Student: A tryptophan sits in a loop beside the helices of this site, on a bacteriophage T5 Orf172 DNA-binding domain-containing protein from Pseudomonadota.

The target is: MAGRAFGFDYKEEWLENERLRQENSKENWIYIGTDVQRPDMAKIGLTTGSLGTRASGSQNPFYTLLCAFKIKAGVKKEQVKHIEDSVKVFLNQSYQCINHEGSGRESEWFYVSPYEMRGIVHDYLYENFSWEMYCYHCHIRDIGVIYSWENAALLQNTRRAPYQANDLSSPPVDPDCYMPGGCGRDCDCWD

The starting nanobody is: EVQLLESGGGLVQPGGSLRLSCAASGFTFRFYSMSWVRQAPGKGPEWVSGIAFPDIFIYYARSVEGRFTISRDNSKNTLYLQMNSLRAEDTAVYYCAKGPSPRRLRKRWFSEHRGQGTLVTVSS

Structure prediction before any mutation:
């Protein structure tokens, strides 16, 4: 009979349950995709369906998601699309967009590692769209963080940045900056 | 090098109006969010308003919503703040800043990304 061993870690159970909840949510996410055989490029995208379905729906067996950043419930669909477009325009200033081989049209893929894109996109979204993104304050690191889903298997060997959602495995953050579904422009971490 | 120069401050009576300007250079102006931040004497900085590309994302602090209007002219690299129905508590040095409305954790960012300021005094 498994599952009730002495020394059971309730924090690990909570983290796994939260990850599963995020994967099954039907909320808007800005996500970063990766082909695990091509770590020199990354995809940016938007999903309005279940995050877990998006991670597993690709015909490319090496494609998976690295992370996703949560957009607040109630943000209108046209604004969600404008946020995605703004991220793509921003990335194009510094990174080459990869063109489709057959048509020559620009794709949603960029020549930048998914791990670098993760930090860049997080900061861009937090700095420009904190009213539309689900944000909170990490008092341990004294930074603002976007509520996110992360692929633990791909991230277990990386150094964590102070603003990464992996900080959810740290001591609890101050809930005054956590904004599930409603805390807008008033959540100002400006000291 | 990023340069920001605020202007348009002055003395105005309660209920009056002012328009602040911020001339910007040294970056591709339209692609970056811009903010107004104010600092009253003896107080910490308070974010006032922000605008984000493609200029349909416009934000206000609750203390100024309905009275202040942020805008910009991307062809002139100029940010504006129209301030109407001014109150004594609006008295402050007003700064423009390159970048968004950072959370309180970004005090260092504000110190590094703002102009010189323009003084607004609302007094009888």
């Amino acid at each position: 009979m498994a599952g009730r061993a002495f020394g059971f870690d309730y924090k690990e159970e909570w983290l796994e349950n939260e990850r599963l909840r995020q994967e099954n949510s039907k909320e808007n996410w800005i996500y970063i995709g990766t082909d695990v055989q091509r770590p020199d490029m990354a995809k940016i995208g938007l999903t309005t369906g279940s995050l877990g379905t998006r991670a597993s729906g690709s015909q490319n067996p090496f494609y998976t998601l690295l992370c996703a950043f949560k957009i607040k419930a109630g943000v209108k669909k046209e604004q969600v699309k404008h946020i995605e477009d703004s991220v793509k325009v921003f990335l194009n200033q510094s990174y080459q967009c990869i063109n489709h081989e057959g048509s020559g049209r620009e794709s949603e893929w960029f020549y930048v590692s998914p791990y670098e894109m993760r930090g860049i996109v997080h900061d861009y979204l937090y700095e420009n769209f904190s009213w539309e993104m689900y944000c909170y304050h990490c008092h341990i690191r004294d930074i603002g963080v976007i509520y996110s889903w992360e692929n633990a298997a791909l991230l277990q060997n990386t150094r964590r940045a102070p603003y990464q959602a992996n900080d959810l495995s740290s001591p609890p953050v101050d809930p005054d900056c956590y904004m599930p579904g409603g805390c807008g422009r008033d959540c100002d971490c400006w000291d | 090098e990023v340069q920001l120069l605020e202007s348009g401050g002055g003395l105005v009576q309660p209920g009056g109006s002012l328009r602040l300007s911020c001339a910007a250079s040294g970056f591709t102006f339209r692609f970056y969010s811009m903010s107004w931040v104010r600092q009253a004497p003896g107080k910490g900085p308070e974010w006032v308003s922000g605008i984000a590309f493609p200029d349909i994302f416009i934000y206000y602090a609750r203390s100024v919503e309905g009275r202040f209007t942020i805008s910009r002219d991307n062809s002139k690299n100029t940010l504006y703040l129209q301030m109407n129905s001014l109150r004594a508590e609006d008295t402050a040095v007003y700064y423009c800043a390159k970048g968004p409305s950072p959370r309180r954790l970004r005090k260092r960012w504000f110190s590094e990304h703002r102009g010189q300021g323009t003084l607004v005094t609302v007094s009888s």

How do they meet?

Tutor: That tryptophan is Trp131, and nanobody Trp47 and Tyr59 lie against it. The nanobody's CDR1 and CDR2 loops cover the target's helical stretch from Gln79 to Gln93, while CDR3 reaches target Tyr126, Glu127 and Asn128. Numbering is sequential along each chain, not by an antibody scheme. All structures and binding effects here are computed, not measured.

Student: What does mutating nanobody phenylalanine 31 to lysine do?

Tutor: It is expected to hurt. This CDR1 ring rests on target Val89 and Gln93, and with lysine the nanobody has no reliable placement. A charge probably suits that partly greasy surface poorly.

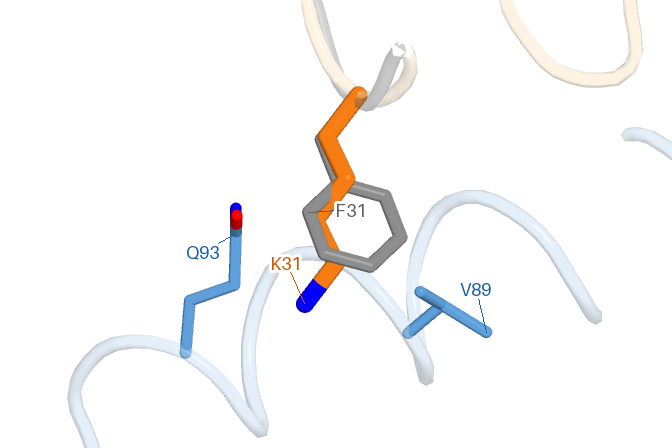
Phenylalanine 31 to lysine, overlaid on the earlier pose, with the old side chain gray, the new one orange and target Val89 and Gln93 blue. In every panel, a dashed line is a polar contact in that particular model; the text goes by what most predictions agree on, which may be fewer bonds.

Student: And phenylalanine 53 to lysine, in CDR2?

Tutor: That design comes out behind in the prediction. Phe53 lies against target Ser86 and Val89, its backbone hydrogen-bonded to Ser86. Lysine leaves the pose uncertain, perhaps for want of a flat, nonpolar face.

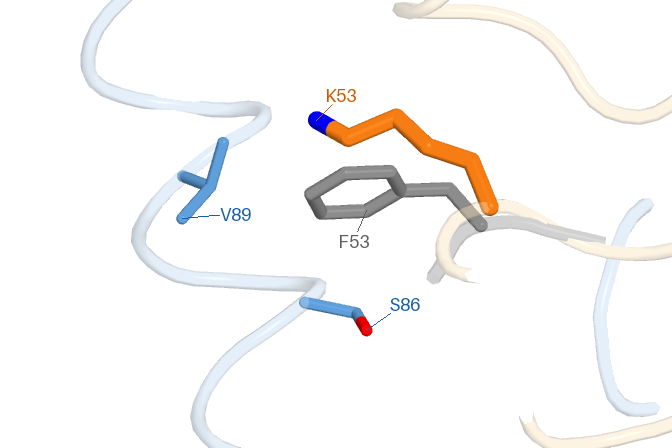
Phenylalanine 53 to lysine, overlaid on the earlier pose beside target Ser86 and Val89.

Student: What about phenylalanine 57 to serine?

Tutor: It is predicted to destabilize the complex. This CDR2 ring touches target Gln79, His82, Ile83, Phe129 and Glu132, bridging helix and loop. Serine is presumably too small for that, and no convincing arrangement emerges.

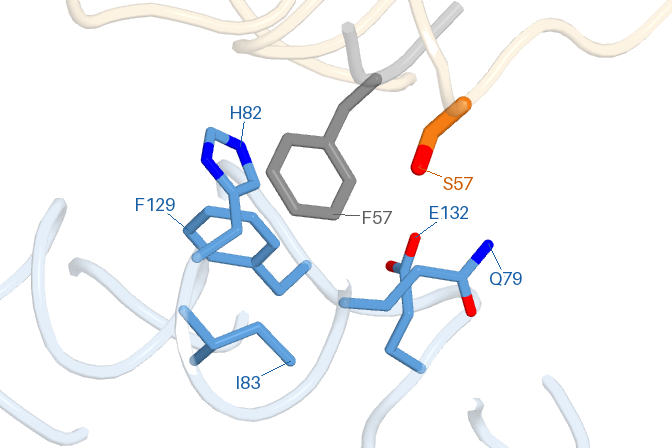
Phenylalanine 57 to serine, with target Gln79, His82, Ile83, Phe129 and Glu132.

Student: How does phenylalanine 31 to glycine fare?

Tutor: The mutation is predicted to be harmful. Glycine has no side chain to cover target Val89 and Gln93, and it may loosen the loop. The docking becomes unclear.

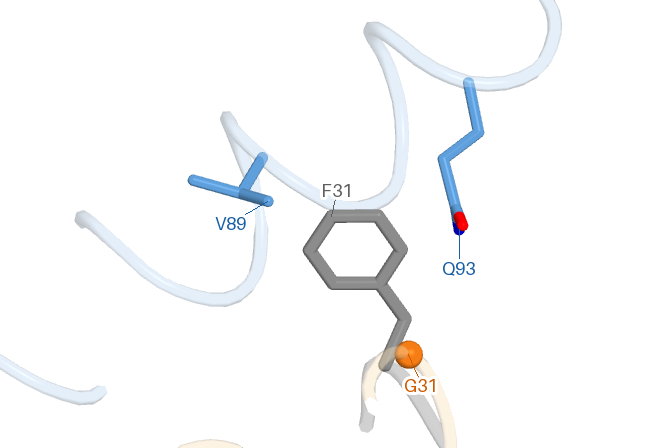
Phenylalanine 31 to glycine, overlaid on the earlier pose beside target Val89 and Gln93.

Student: And phenylalanine 57 to isoleucine?

Tutor: It is expected to hurt. The ring's fit between target helix and loop gives way to an uncertain pose. Since isoleucine is also hydrophobic, the ring's size or shape probably matters.

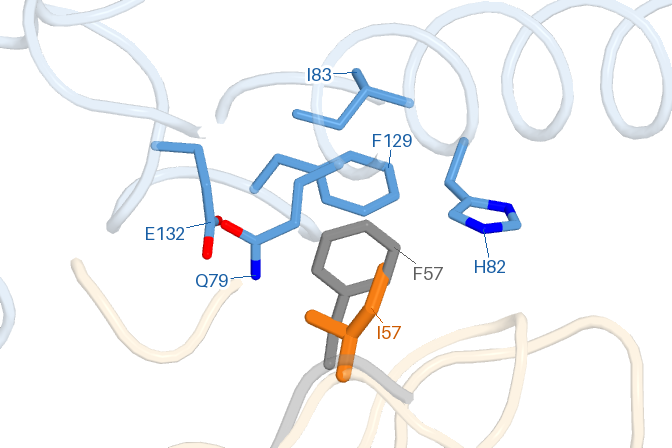
Phenylalanine 57 to isoleucine, overlaid on the earlier pose near target His82, Ile83 and Phe129.

Student: What happens with serine 33 to alanine, in CDR1?

Tutor: This design comes out ahead in the prediction and becomes the baseline for further mutations. Serine hydrogen-bonds to target Asn128; alanine stays against it and bonds through its backbone. The pose shifts, bringing nanobody Ser101 onto target Trp131, so dropping the hydroxyl may allow better seating.

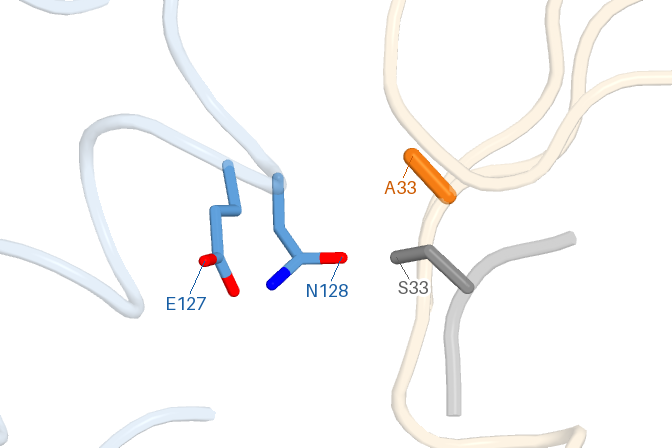
Serine 33 to alanine, with target Glu127 and Asn128.

Student: And proline 54 to threonine?

Tutor: It is predicted to be very harmful. Pro54 touches target His82, whereas the threonine design cannot be placed with confidence. Proline's rigid backbone may hold CDR2 in shape.

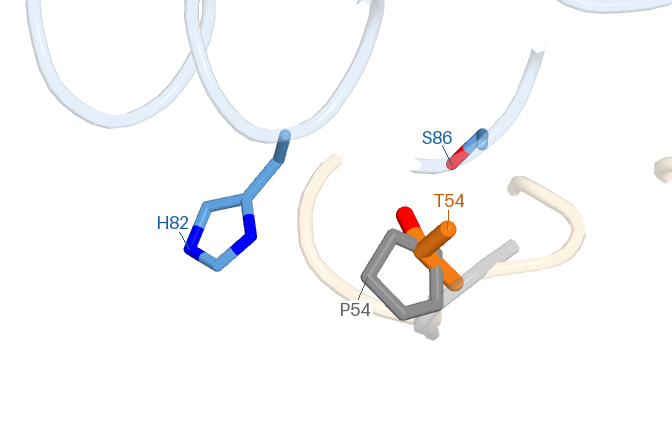
Proline 54 to threonine, overlaid on the earlier pose beside target His82 and Ser86.

Student: What about phenylalanine 53 to histidine?

Tutor: That comes out far behind in the prediction. No dependable pose replaces the packing against target Ser86 and Val89. Histidine keeps a ring but is more polar, which, together with lysine's result, suggests a need for hydrophobicity.

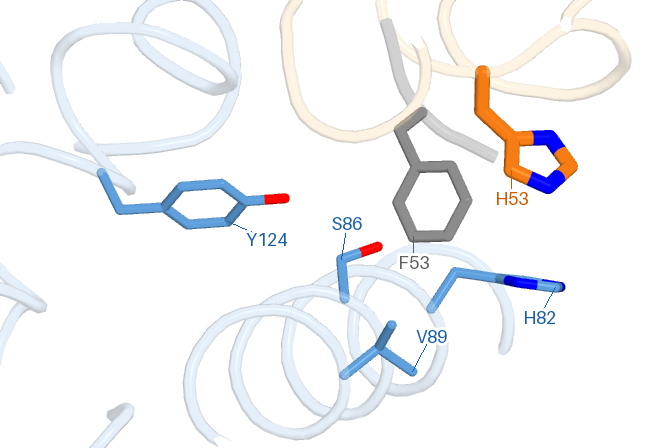
Phenylalanine 53 to histidine, with target His82, Ser86, Val89 and Tyr124.

Student: In CDR3, what does arginine 103 to aspartate do?

Tutor: It is predicted to stabilize the complex, and joins Ala33 in the baseline. Arginine touches target Trp131 but sits near the target's positive Lys72. Aspartate instead hydrogen-bonds to target Ser130 and contacts Gly184, so both relieved repulsion and the new bond may contribute.

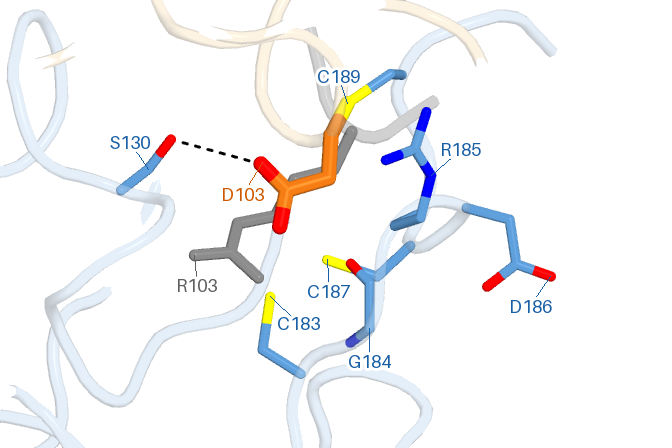
Arginine 103 to aspartate, with target Ser130, Gly184 and nearby residues.

Student: And isoleucine 56 to glutamine, in CDR2?

Tutor: It is expected to hurt. Glutamine keeps the contact with target His82 and adds a hydrogen bond, and nanobody Pro54 meets His82 too. But nanobody Arg108 loses its salt bridge to target Asp142, which may outweigh those gains.

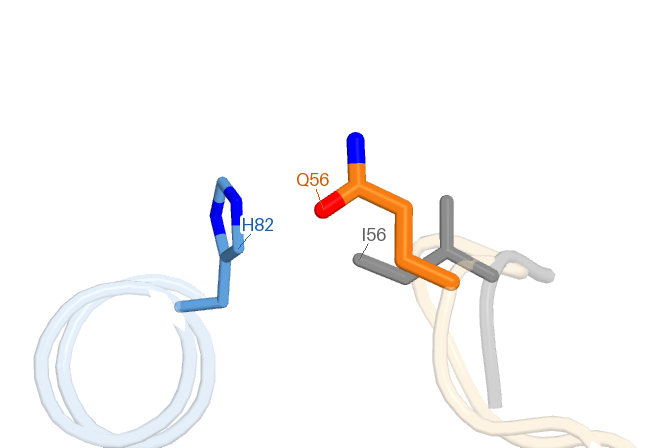
Isoleucine 56 to glutamine, with target His82.

Student: Suppose tyrosine 59 to glutamate comes with arginine 104 to tryptophan?

Tutor: The pair is predicted to destabilize the complex severely. In the baseline, Tyr59 of CDR2 leans on target Trp131 and hydrogen-bonds to Glu132, while Arg104 of CDR3 touches target Tyr126. The new design has no clear pose. Glutamate might repel Glu132, but neither mutation can be blamed alone.

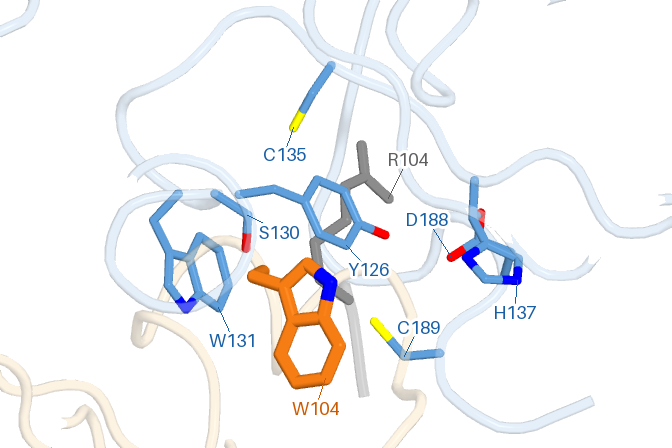
Arginine 104 to tryptophan, overlaid on the earlier pose near target Tyr126, Trp131 and His137.

Student: What about arginine 104 to methionine with arginine 108 to lysine?

Tutor: Together they are expected to help, and both enter the baseline. Met104 gives up target Tyr126 without finding a steady partner, and Lys108 only grazes target Asp142. As the pose shifts, nanobody Arg106 takes over that salt bridge, and nanobody Pro100 gains contact with target Asn128 and a backbone hydrogen bond to Trp131. The benefit may come from CDR3 resettling, with neither mutation's share known.

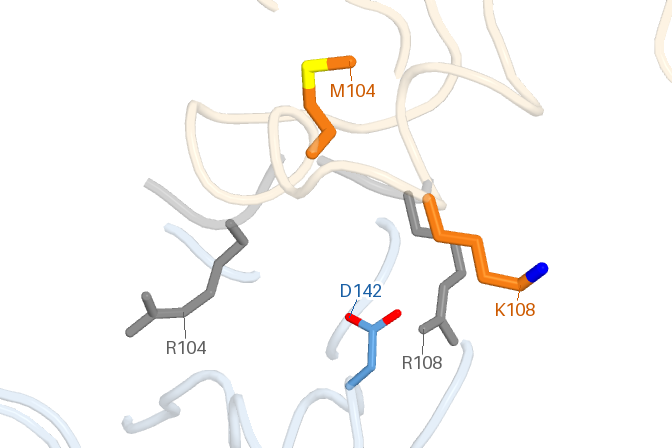
Arginine 104 to methionine and arginine 108 to lysine near target Asp142, with the old nanobody overlaid on the new pose.

Student: And phenylalanine 31 to isoleucine?

Tutor: It is predicted to be helpful and is carried forward. Isoleucine lets go of target Val89 but retains Phe90, Gln93 and a backbone hydrogen bond to Tyr124. Nanobody Tyr32, Pro54 and Asp103 gain contacts with target Tyr124, His82 and Tyr126 respectively, although the Arg106 salt bridge disappears. A smaller hydrophobic side chain may let its neighbors settle closer.

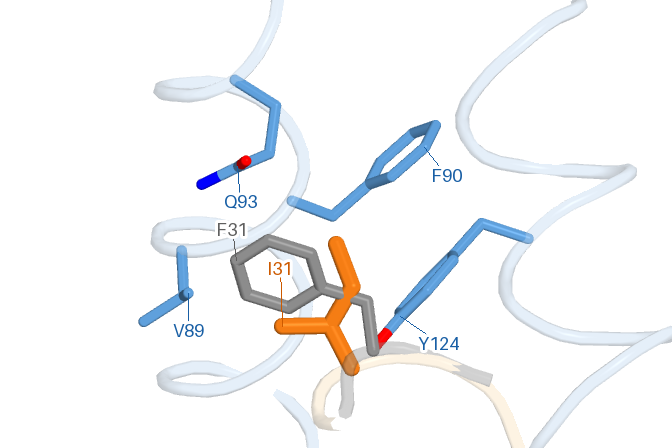
Phenylalanine 31 to isoleucine, with target Val89, Phe90, Gln93 and Tyr124.

Student: How about phenylalanine 57 to lysine plus tryptophan 109 to arginine?

Tutor: The prediction puts that design far behind. It removes the ring bridging the target's helix and loop, along with a CDR3 ring resting on target Glu127, and its placement is unresolved. Earlier results make position 57 a suspect, but the effects aren't separated.

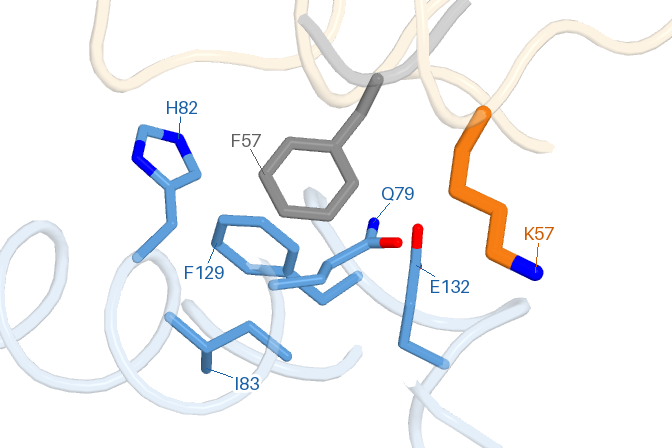
Phenylalanine 57 to lysine, with target Gln79, His82, Ile83, Phe129 and Glu132.

Student: What does tyrosine 59 to leucine do?

Tutor: It is expected to hurt badly. Leucine has neither a ring for target Trp131 nor a hydroxyl for Glu132, which may explain why no trustworthy pose appears.

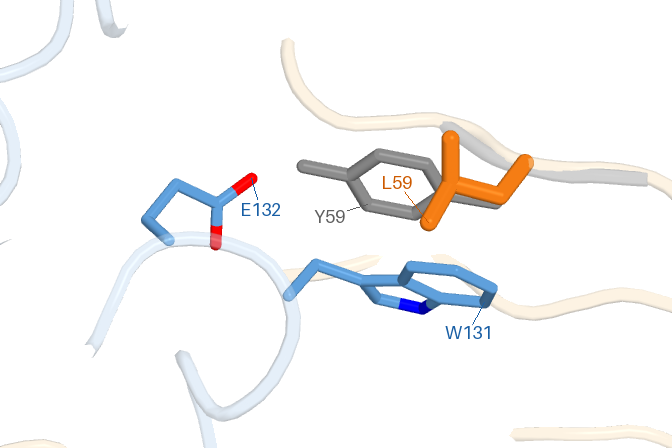
Tyrosine 59 to leucine, overlaid on the earlier pose beside target Trp131 and Glu132.

Student: And isoleucine 31 to tyrosine?

Tutor: That is predicted to be strongly destabilizing. Tyrosine reaches target Val89 and hydrogen-bonds to Gln93, but leaves Phe90. Although nanobody Tyr59 gains packing against target Glu132, the neighboring contacts that arrive with isoleucine vanish. The larger, polar-tipped ring probably fits poorly.

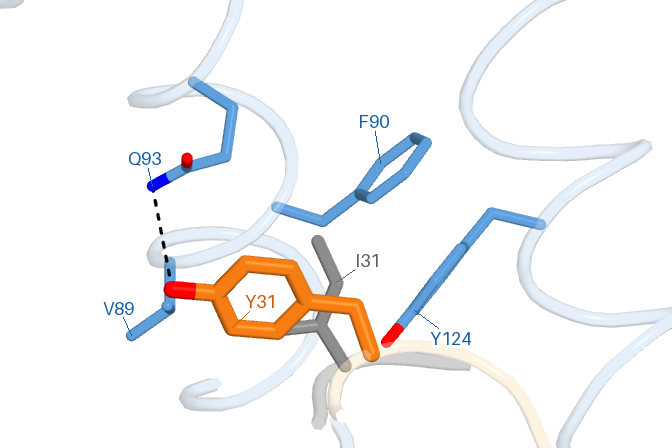
Isoleucine 31 to tyrosine, with target Val89, Phe90, Gln93 and Tyr124.

Student: What about tyrosine 59 to valine?

Tutor: It comes out far behind in the prediction. Tyrosine's hold on target Trp131 and Glu132 gives way to an ill-defined pose. As with leucine, hydrophobicity alone seems insufficient.

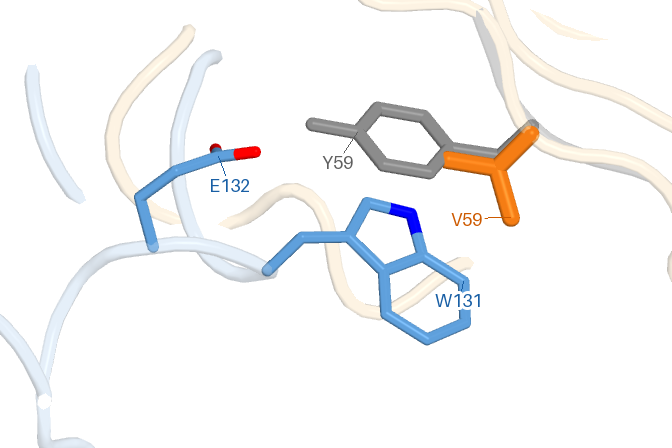
Tyrosine 59 to valine, overlaid on the earlier pose beside target Trp131 and Glu132.

Student: And serine 101 to aspartate, in CDR3?

Tutor: It is predicted to be harmful. Aspartate still touches target Trp131 but loses serine's hydrogen bond to Ser130. Nanobody Pro100 loses its bond to Trp131, and nanobody Tyr32 and Asp103 stop packing against target Phe90 and Tyr126. This spot may be too snug for a carboxylate.

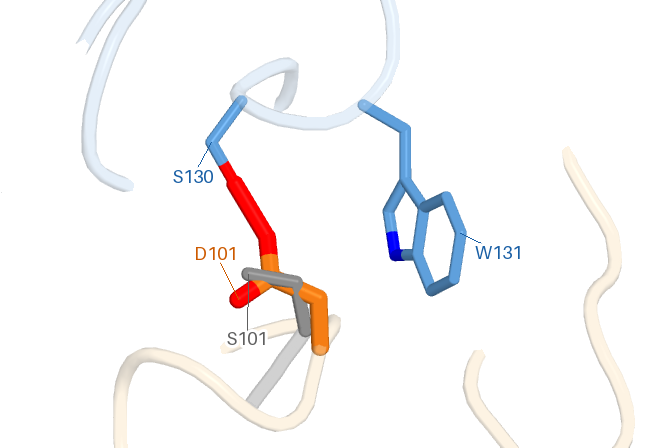
Serine 101 to aspartate, with target Ser130 and Trp131.

Student: Which design is best overall?

Tutor: The baseline carrying Ile31, Ala33, Asp103, Met104 and Lys108. It comes out far ahead of the start in the prediction, with a confidently modelled interface.

Its sequence is: EVQLLESGGGLVQPGGSLRLSCAASGFTFRIYAMSWVRQAPGKGPEWVSGIAFPDIFIYYARSVEGRFTISRDNSKNTLYLQMNSLRAEDTAVYYCAKGPSPDMLRKKWFSEHRGQGTLVTVSS

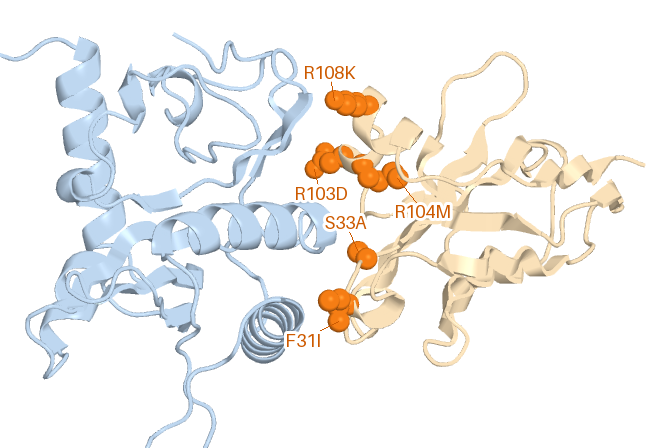
The whole final complex, with the target pale blue, the nanobody pale orange and side chains that differ from the start as orange spheres.

Student: So what does this target want from a binder?

Tutor: The predictions favor an aromatic CDR2: Phe53 against target Ser86 and Val89, Phe57 between helix and loop, and Tyr59 on target Trp131 and Glu132, with nanobody Pro54 and Ile56 beside target His82. In CDR1 they favor a medium hydrophobic side chain at 31, against target Phe90, and a small alanine at 33, against target Asn128.

In CDR3 they prefer serine at 101 and aspartate at 103, which ends up hydrogen-bonded to target Tyr126. Met104 and Lys108 are supported only as a pair. They disfavor replacing the CDR2 rings or proline, putting lysine, glycine or tyrosine at 31, and gaining a local hydrogen bond at the expense of contacts elsewhere.